The starting design was a 94-residue minibinder that laid its second helix and fourth strand against 6-carboxytetrahydropterin synthase from Methanomassiliicoccales.

Target sequence: MMLEIDGEHSGIRFSACHFIPRHEKCSRLHGHSYILRLRVDGDIGENGMIMDFVSLKKELRKFVDEFDHRTLLPGKSDIVKIMDDDDSYDVICDSKRYVFPKSDVVILDVPTTTAEEMTKMMVNRMVNDIEFPKNVRSISIGMDEERGQTAWYTLEV

Starting binder sequence: GNKYFKLELYDYDDDDDRFRLVVSYYDGDKGDYLLEELEEGEYDFDELIEVIEELEEEYNSPFFAEVVQMLFSLLLQFKEDDGDFVVTITGPAN

The two are predicted to dock like this:
Amino acid sequence: MMLEIDGEHSGIRFSACHFIPRHEKCSRLHGHSYILRLRVDGDIGENGMIMDFVSLKKELRKFVDEFDHRTLLPGKSDIVKIMDDDDSYDVICDSKRYVFPKSDVVILDVPTTTAEEMTKMMVNRMVNDIEFPKNVRSISIGMDEERGQTAWYTLEV
Amino acid sequence: GNKYFKLELYDYDDDDDRFRLVVSYYDGDKGDYLLEELEEGEYDFDELIEVIEELEEEYNSPFFAEVVQMLFSLLLQFKEDDGDFVVTITGPAN
């Protein structure tokens, strides 16, 4: 049995901006209204639930709070160079230079800020932060950058 | 084959204690082809239980019995978490 929480109706969404190096249009700094979705696949446990969804929603909201109204930068990138300059980040990518206040930025543990890499990062963090009961087989996080297109990442637990 | 039910439960407004229920039947082996739309309606909690139990009797599927088993705990958790919600439950028809 799979149960899905839709972030669009549950307010699990954030606004952020980023760029994807060496992409035709996405290499320019641009923003999205992201929506997070959660799937849990498993059996009903002894308490009559697959898993505690209050805890899962709380973990999703932590991601929202971390990313919302931020510039997302790829901390594991080989081509985006992020230099710490006191109260700012000085960011170099090919022939482009950006300077952001540190408070406007979140540096993600990803090689690129694609939806696919971000969902992978989020699922890995959730699995490390939450203890899953044995009746749960897998967890998935989905992220929409635009309506109607979701990037999913799934881990078996 | 790979036939499954999809059950969607909506709570848009907590002043009337009513829920919108949508239940559909799919063939996963045919690209998630919609076989039948089984239910679409607005119900209070007791009516919601009755409708899902009627579907369990009609289709003789453990999916609906499992949904009934979870329903009270699900609704309690979502009502305590403020605001509108949508929960989707998917499972094999058998």
């Amino acid at each position: 049995m799979m149960l899905e929480i839709d972030g669009e109706h549950s307010g699990i969404r954030f606004s952020a901006c980023h760029f994807i190096p060496r992409h035709e249009k996405c290499s320019r700094l641009h923003g999205h209204s992201y929506i997070l979705r959660l799937r849990v696949d498993g059996d009903i446990g002894e308490n009559g639930m697959i898993m505690d969804f209050v805890s899962l929603k709380k973990e999703l909201r932590k991601f929202v709070d971390e990313f919302d109204h931020r510039t997302l930068l790829p901390g594991k990138s080989d081509i985006v160079k992020i230099m710490d300059d006191d109260d700012s980040y000085d960011v170099i990518c090919d022939s482009k230079r950006y300077v952001f206040p540190k408070s406007d930025v979140v540096i993600l543990d990803v090689p690129t800020t694609t939806a696919e890499e971000m969902t992978k990062m989020m699922v890995n963090r959730m699995v490390n932060d939450i203890e899953f009961p044995k009746n749960v087989r897998s967890i998935s996080i989905g992220m929409d950058e635009e309506r109607g297109q979701t990037a999913w990442y799934t881990l078996e637990v | 084959g790979n036939k499954y039910f999809k059950l969607e439960l909506y709570d848009y407004d907590d002043d009337d204690d009513r829920f919108r229920l949508v239940v559909s039947y799919y063939d996963g082996d045919k690209g998630d082809y919609l076989l039948e739309e089984l239910e679409e309606g607005e119900y209070d909690f007791d009516e919601l239980i009755e409708v899902i139990e009627e579907l369990e009797e009609e289709y003789n599927s453990p999916f609906f019995a499992e949904v009934v088993q979870m329903l009270f705990s699900l609704l309690l958790q979502f009502k305590e978490d403020d605001g509108d919600f949508v929960v989707t439950i998917t499972g094999p028809a058998n």

The strand paired with the target's first strand, T88 and T90 making backbone hydrogen bonds to target E4 and M2, while V87 and I89 rested against target L3. The helix covered a largely hydrophobic surface that included target M1, I44, M49 and F53. Its Q77 hydrogen-bonded to the backbone of target F53, and D81 in the following loop formed salt bridges with target K57 and R61. All structures came from modelling, and every effect on binding was computed from them, not measured.

I89L, in the binder's fourth strand, ranked higher than the starting design. Leucine touched target M1 and L3 just as isoleucine had, so the contacts alone did not explain the gain. Moving the branch point away from the backbone may have improved the fit against these hydrophobic side chains. This mutant became the working design.

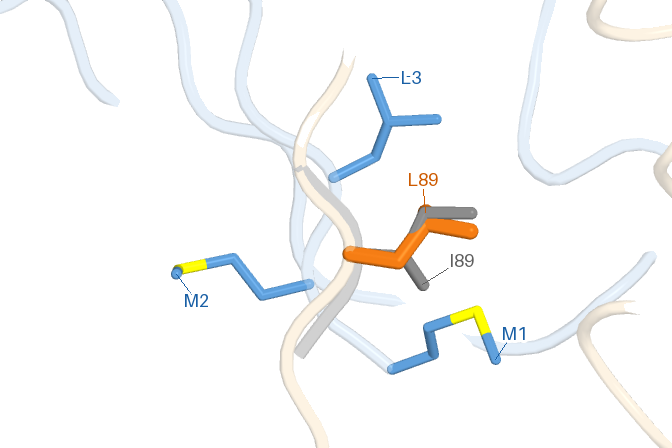
I89L beside target M1, M2 and L3, with the old side chain in gray, the new one in orange and target residues in blue. Here and below, any dashes link polar atoms that lie close in one sampled model; some don't hold up in repeat predictions, and the text doesn't count them.

E66D+D84E+T88I left the ranking about level and was not kept. On the helix, the shorter D66 still reached target M1 and I44, and loop residue 84 still only brushed target H9 and S10. I88 preserved the backbone hydrogen bond to target E4 and added packing against it, with no net benefit in this combination.

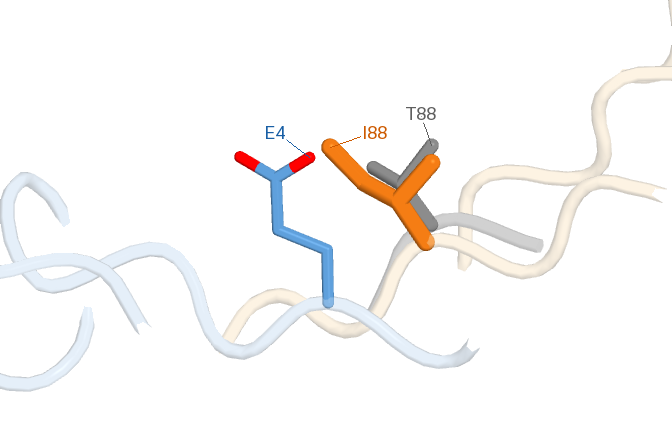
Binder mutation T88I next to target E4.

With V87M, predicted affinity decreased. Methionine still met target L3 from the strand, and new contacts appeared elsewhere, including hydrogen bonds from binder S73 and Q77 to the target backbone, but binder M70 lost target M1. The longer side chain may have shifted how the binder sat, and methionine also favors strands less than valine does. V87 stayed.

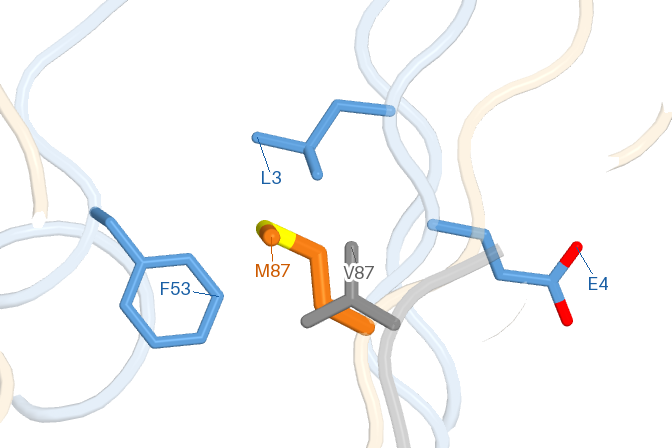
Binder mutation V87M with target L3, E4 and F53.

F78M+T88L+L89D ranked lower than the working design. On the helix, F78 had lain against target I5, F53 and K57, whereas methionine only grazed F53. In the strand, L88 touched target L3 but lost the backbone bond to target E4, and D89 gave up packing on target M1 and L3 while taking over from T90 as backbone partner of target M2. This suggests that the strand slipped, perhaps because aspartate is costly to bury, although no mutation was tested alone.

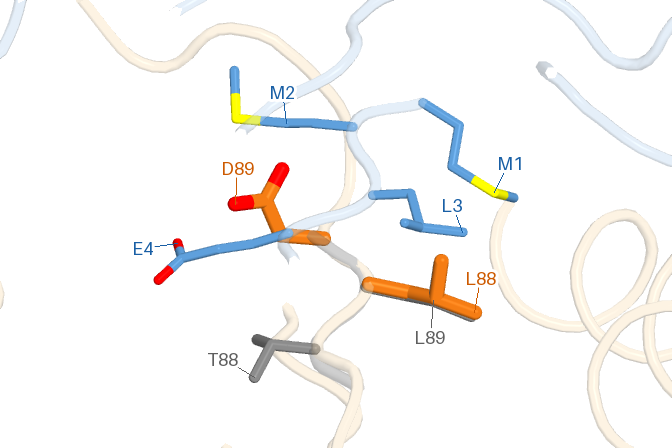
Binder mutations T88L and L89D along target M1, M2, L3 and E4.

The modelled interaction got weaker with F63Y+E66I+L89V. Both helix positions kept their partners, Y63 on target M1 and I66 on target M1 and I44. Valine at 89, however, hardly reached target M1 and L3, and binder M70 also lost target M1. The smaller side chain at 89 was the likeliest cause, and leucine was retained.

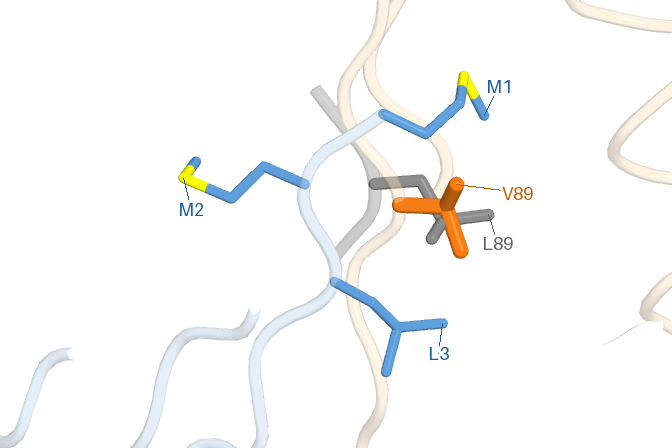
Binder mutation L89V beside target M1, M2 and L3.

Q77K+V86N+T90W was expected to be a weaker binder and was set aside. Each mutation added something: K77 a salt bridge to target D52, N86 a hydrogen bond to target S10, and W90 packing against target M2 and R39. Lysine, though, lacked the hydrogen bond that Q77 had made to the backbone of target F53. That loss or the bulk of tryptophan may have outweighed the additions, but the contacts did not settle it.

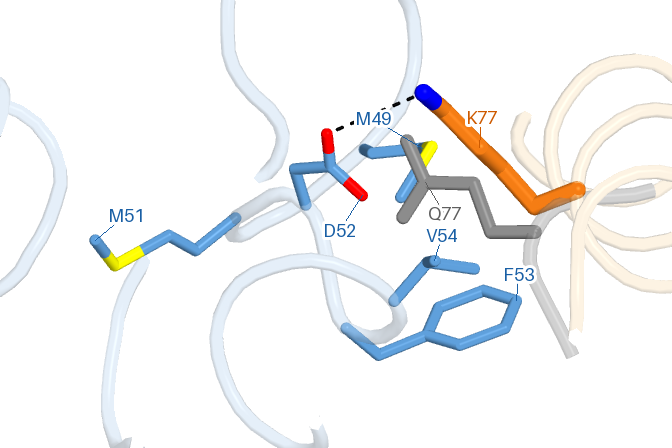
Binder mutation Q77K among target M49, M51, D52, F53 and V54.

Predicted affinity increased with F85D+V86H+T90I, all in the fourth strand. F85 had only skimmed target H9 and S10, whereas aspartate formed a salt bridge with target K57. H86 stayed against target H9, and I90 kept the backbone bond to target M2 while adding side-chain packing on target M2 and E4. On the helix, S73 gained a hydrogen bond to the backbone of target N47, and Q77 settled against target D52 and F53. The charge pair and the larger, strand-favoring isoleucine were both plausible contributors, and all three mutations entered the working design.

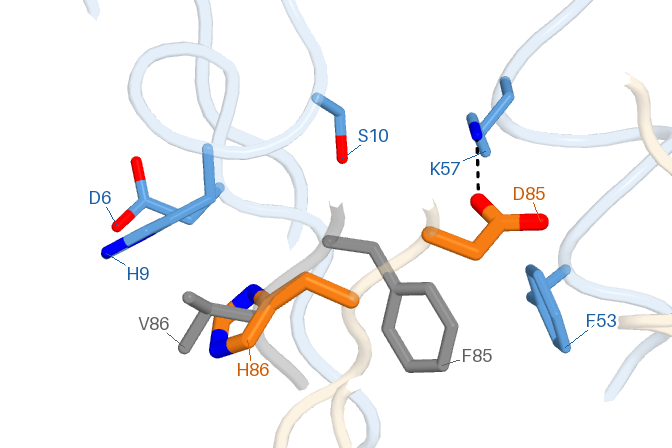
Binder mutations V86H and F85D with target D6, H9, S10, F53 and K57.

V67M, in the second helix, ranked worse. Valine had scarcely touched target M1, and methionine made proper contact with it, so the contacts offered no reason for the decline. The longer chain may have crowded a spot already served by binder F63, E66 and L89. Valine remained.

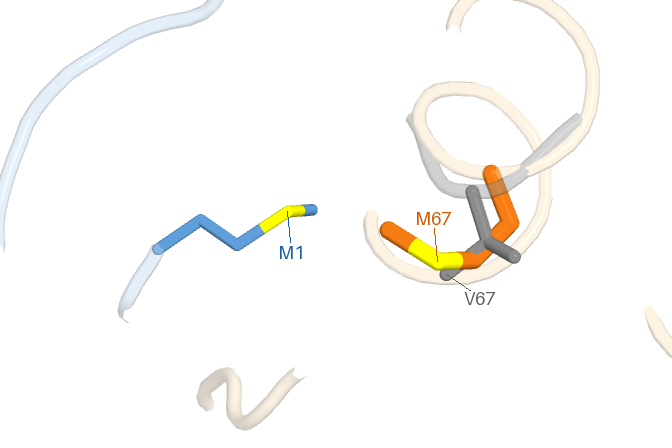
Binder mutation V67M next to target M1.

V87K made the modelled interaction far weaker. Lysine left target L3 and lay against target F53, which binder F78 no longer contacted, and the S73 hydrogen bond to target N47 disappeared. A new salt bridge between binder D84 and target K57 did not make up the difference. Taken with V87M, this suggested that position 87 needs a compact hydrophobic residue, and that adding charge is more damaging than adding length alone.

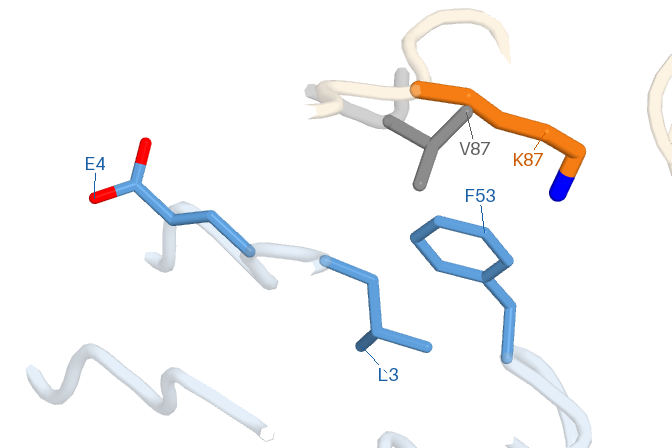
Binder mutation V87K with target L3, E4 and F53.

Y10F+E50A+L74I ranked better and was carried forward. In the binder's first strand, F10 rested against target H9, which tyrosine had only brushed. I74 kept leucine's partners, target M49 and F53, and position 50 in the binder's first helix had no lasting target contact before or after. Elsewhere, Q77 gained a hydrogen bond to the backbone of target V54, the H86 backbone bonded to target K57, and V87 reached target F53. The binder seemed to seat more closely, but no single mutation could be credited.

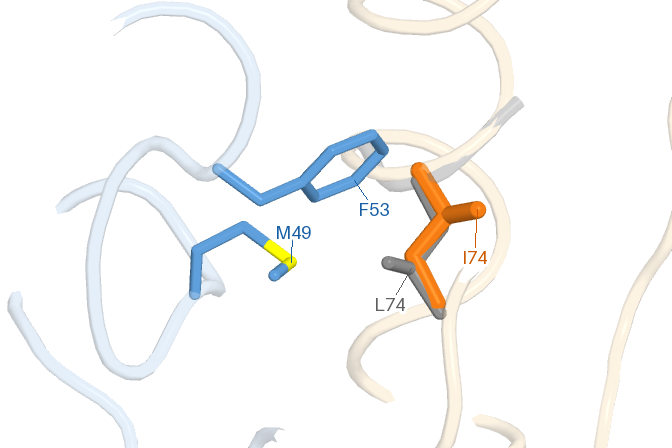
Binder mutation L74I beside target M49 and F53.

Predicted affinity was essentially unchanged by D11S+S73I+G83E, so the working design stood. Binder position 11 remained away from the interface. In the loop, E83 made a salt bridge with target R61, and binder E80 no longer sat near the like-charged target D52. Against that, I73 kept its contact with target M49 but could not hydrogen-bond to target N47, and the bonds from Q77 to target V54 and H86 to target K57 were lost. Gains and losses may have cancelled.

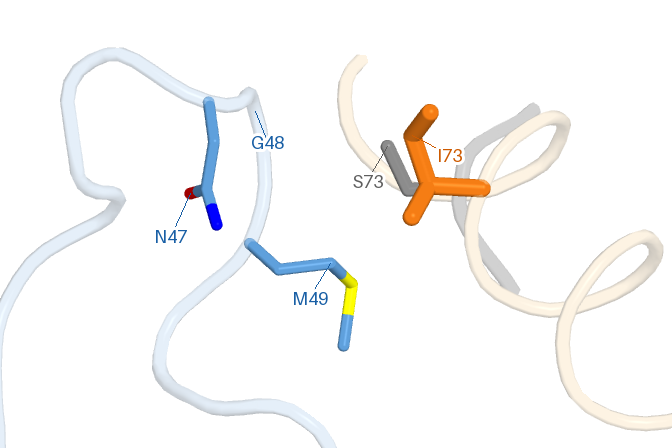
Binder mutation S73I near target N47, G48 and M49.

K6Y+F63D+I90P ranked far lower. The mutant could not be placed reliably on the target, so only the old contacts offered clues. I90 had hydrogen-bonded to the backbone of target M2, and proline, which has no amide hydrogen, probably disrupted that strand pairing. F63D put a charge where an aromatic ring had covered target M1, which may also have hurt. Binder K6 had made only glancing contact with target E4.

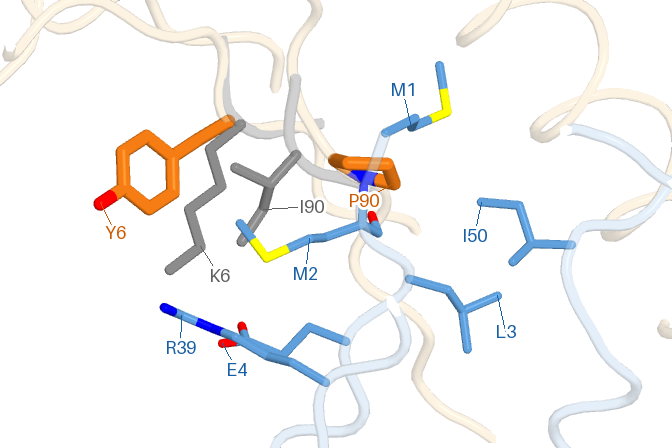
Binder mutations I90P and K6Y, overlaid on the working design's pose, with target M1, M2, L3, E4, R39 and I50.

F78M+D81R+I90E was expected to be a much weaker binder. M78 lost hold of target F53, as did binder I74. R81 gave up both the packing on target V54 and the salt bridge to target K57, a residue that arginine would tend to repel. E90 kept its backbone bond and packing with target M2 but no longer touched the similarly acidic target E4. Any of these could have contributed, and none of the mutations was kept.

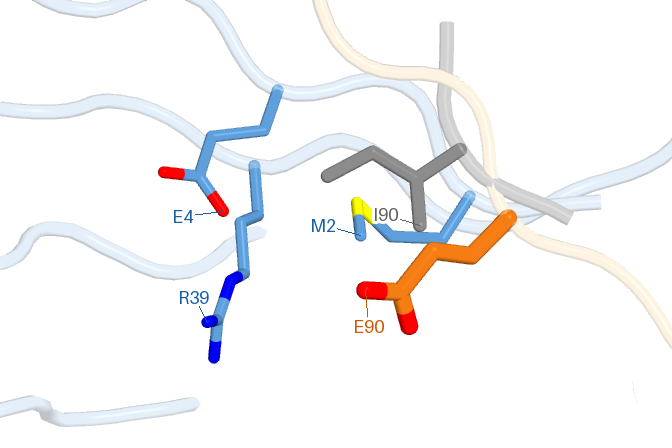
Binder mutation I90E with target M2, E4 and R39.

For K6Q+Q69D+D85A, predicted affinity decreased. On the helix, the shorter D69 barely reached target I44, where glutamine had packed. A85 removed a salt bridge to target K57, and the H86 backbone bond to that lysine went too. Binder position 6 had hardly engaged the target, so the other two mutations were the more likely causes.

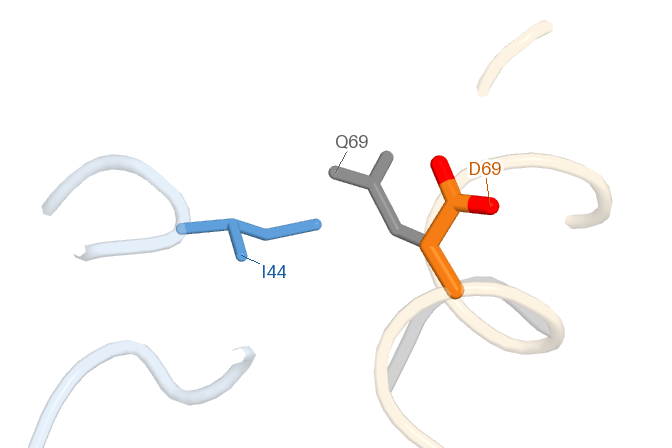
Binder mutation Q69D next to target I44.

D84N ranked about the same as the working design and was not adopted. Neither aspartate nor asparagine at this loop position made a persistent contact with the target, which suggested that its charge mattered little.

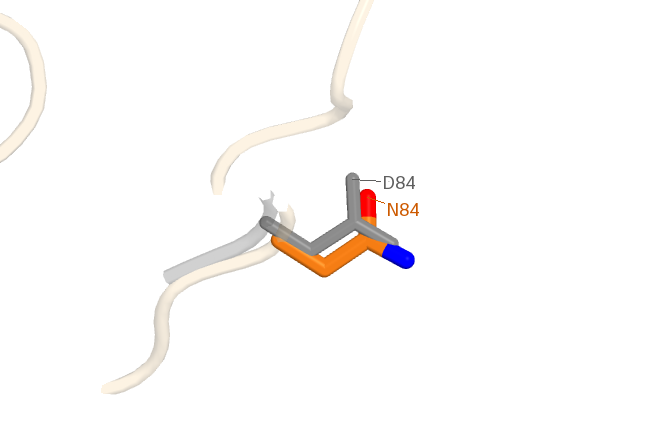
Binder mutation D84N, with no target residue near enough to draw.

The best design overall carried Y10F+E50A+L74I+F85D+V86H+I89L+T90I. It ranked far higher than the starting design, and its interface was predicted with confidence.

Final binder sequence: GNKYFKLELFDYDDDDDRFRLVVSYYDGDKGDYLLEELEEGEYDFDELIAVIEELEEEYNSPFFAEVVQMLFSILLQFKEDDGDDHVTLIGPAN

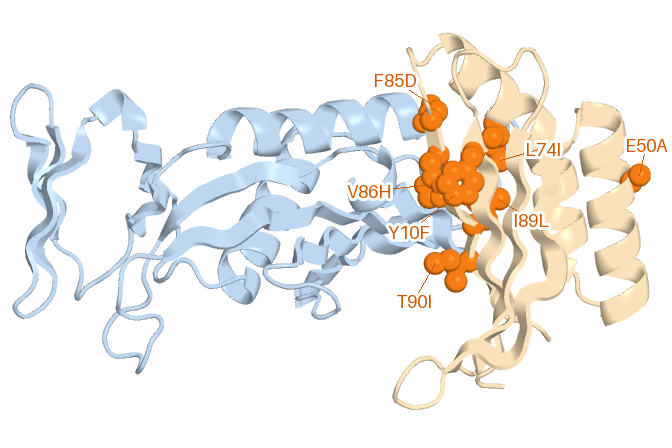
The whole final complex, with the target in pale blue, the binder in pale orange and the side chains that differ from the start as orange spheres.

The predictions favored a binder that pairs a strand with the backbone of target M2 and E4, here through positions 90 and 88. Along that strand, they preferred compact valine at 87 against target L3 and F53, and leucine over isoleucine at 89 against target M1 and L3. Isoleucine at 90, and the F10 and H86 rings against target H9, belonged to favorable combinations. On the helix, the best model covered target M1, I44, M49 and F53 with hydrophobic F63, M70, I74 and F78, rested Q69 on target I44, and used polar S73 and Q77 to bond to the target backbone. Acidic residues at 81 and 85 paired with target K57.

The clearest things to avoid, as single mutations, were a long or charged side chain at binder position 87 and methionine at 67. Less certainly, because they came in combinations, the predictions also disfavored a smaller or acidic residue at 89, proline or glutamate at 90, loss of the aromatic ring at 63 or 78, lysine at 77, and removal of either acid facing target K57.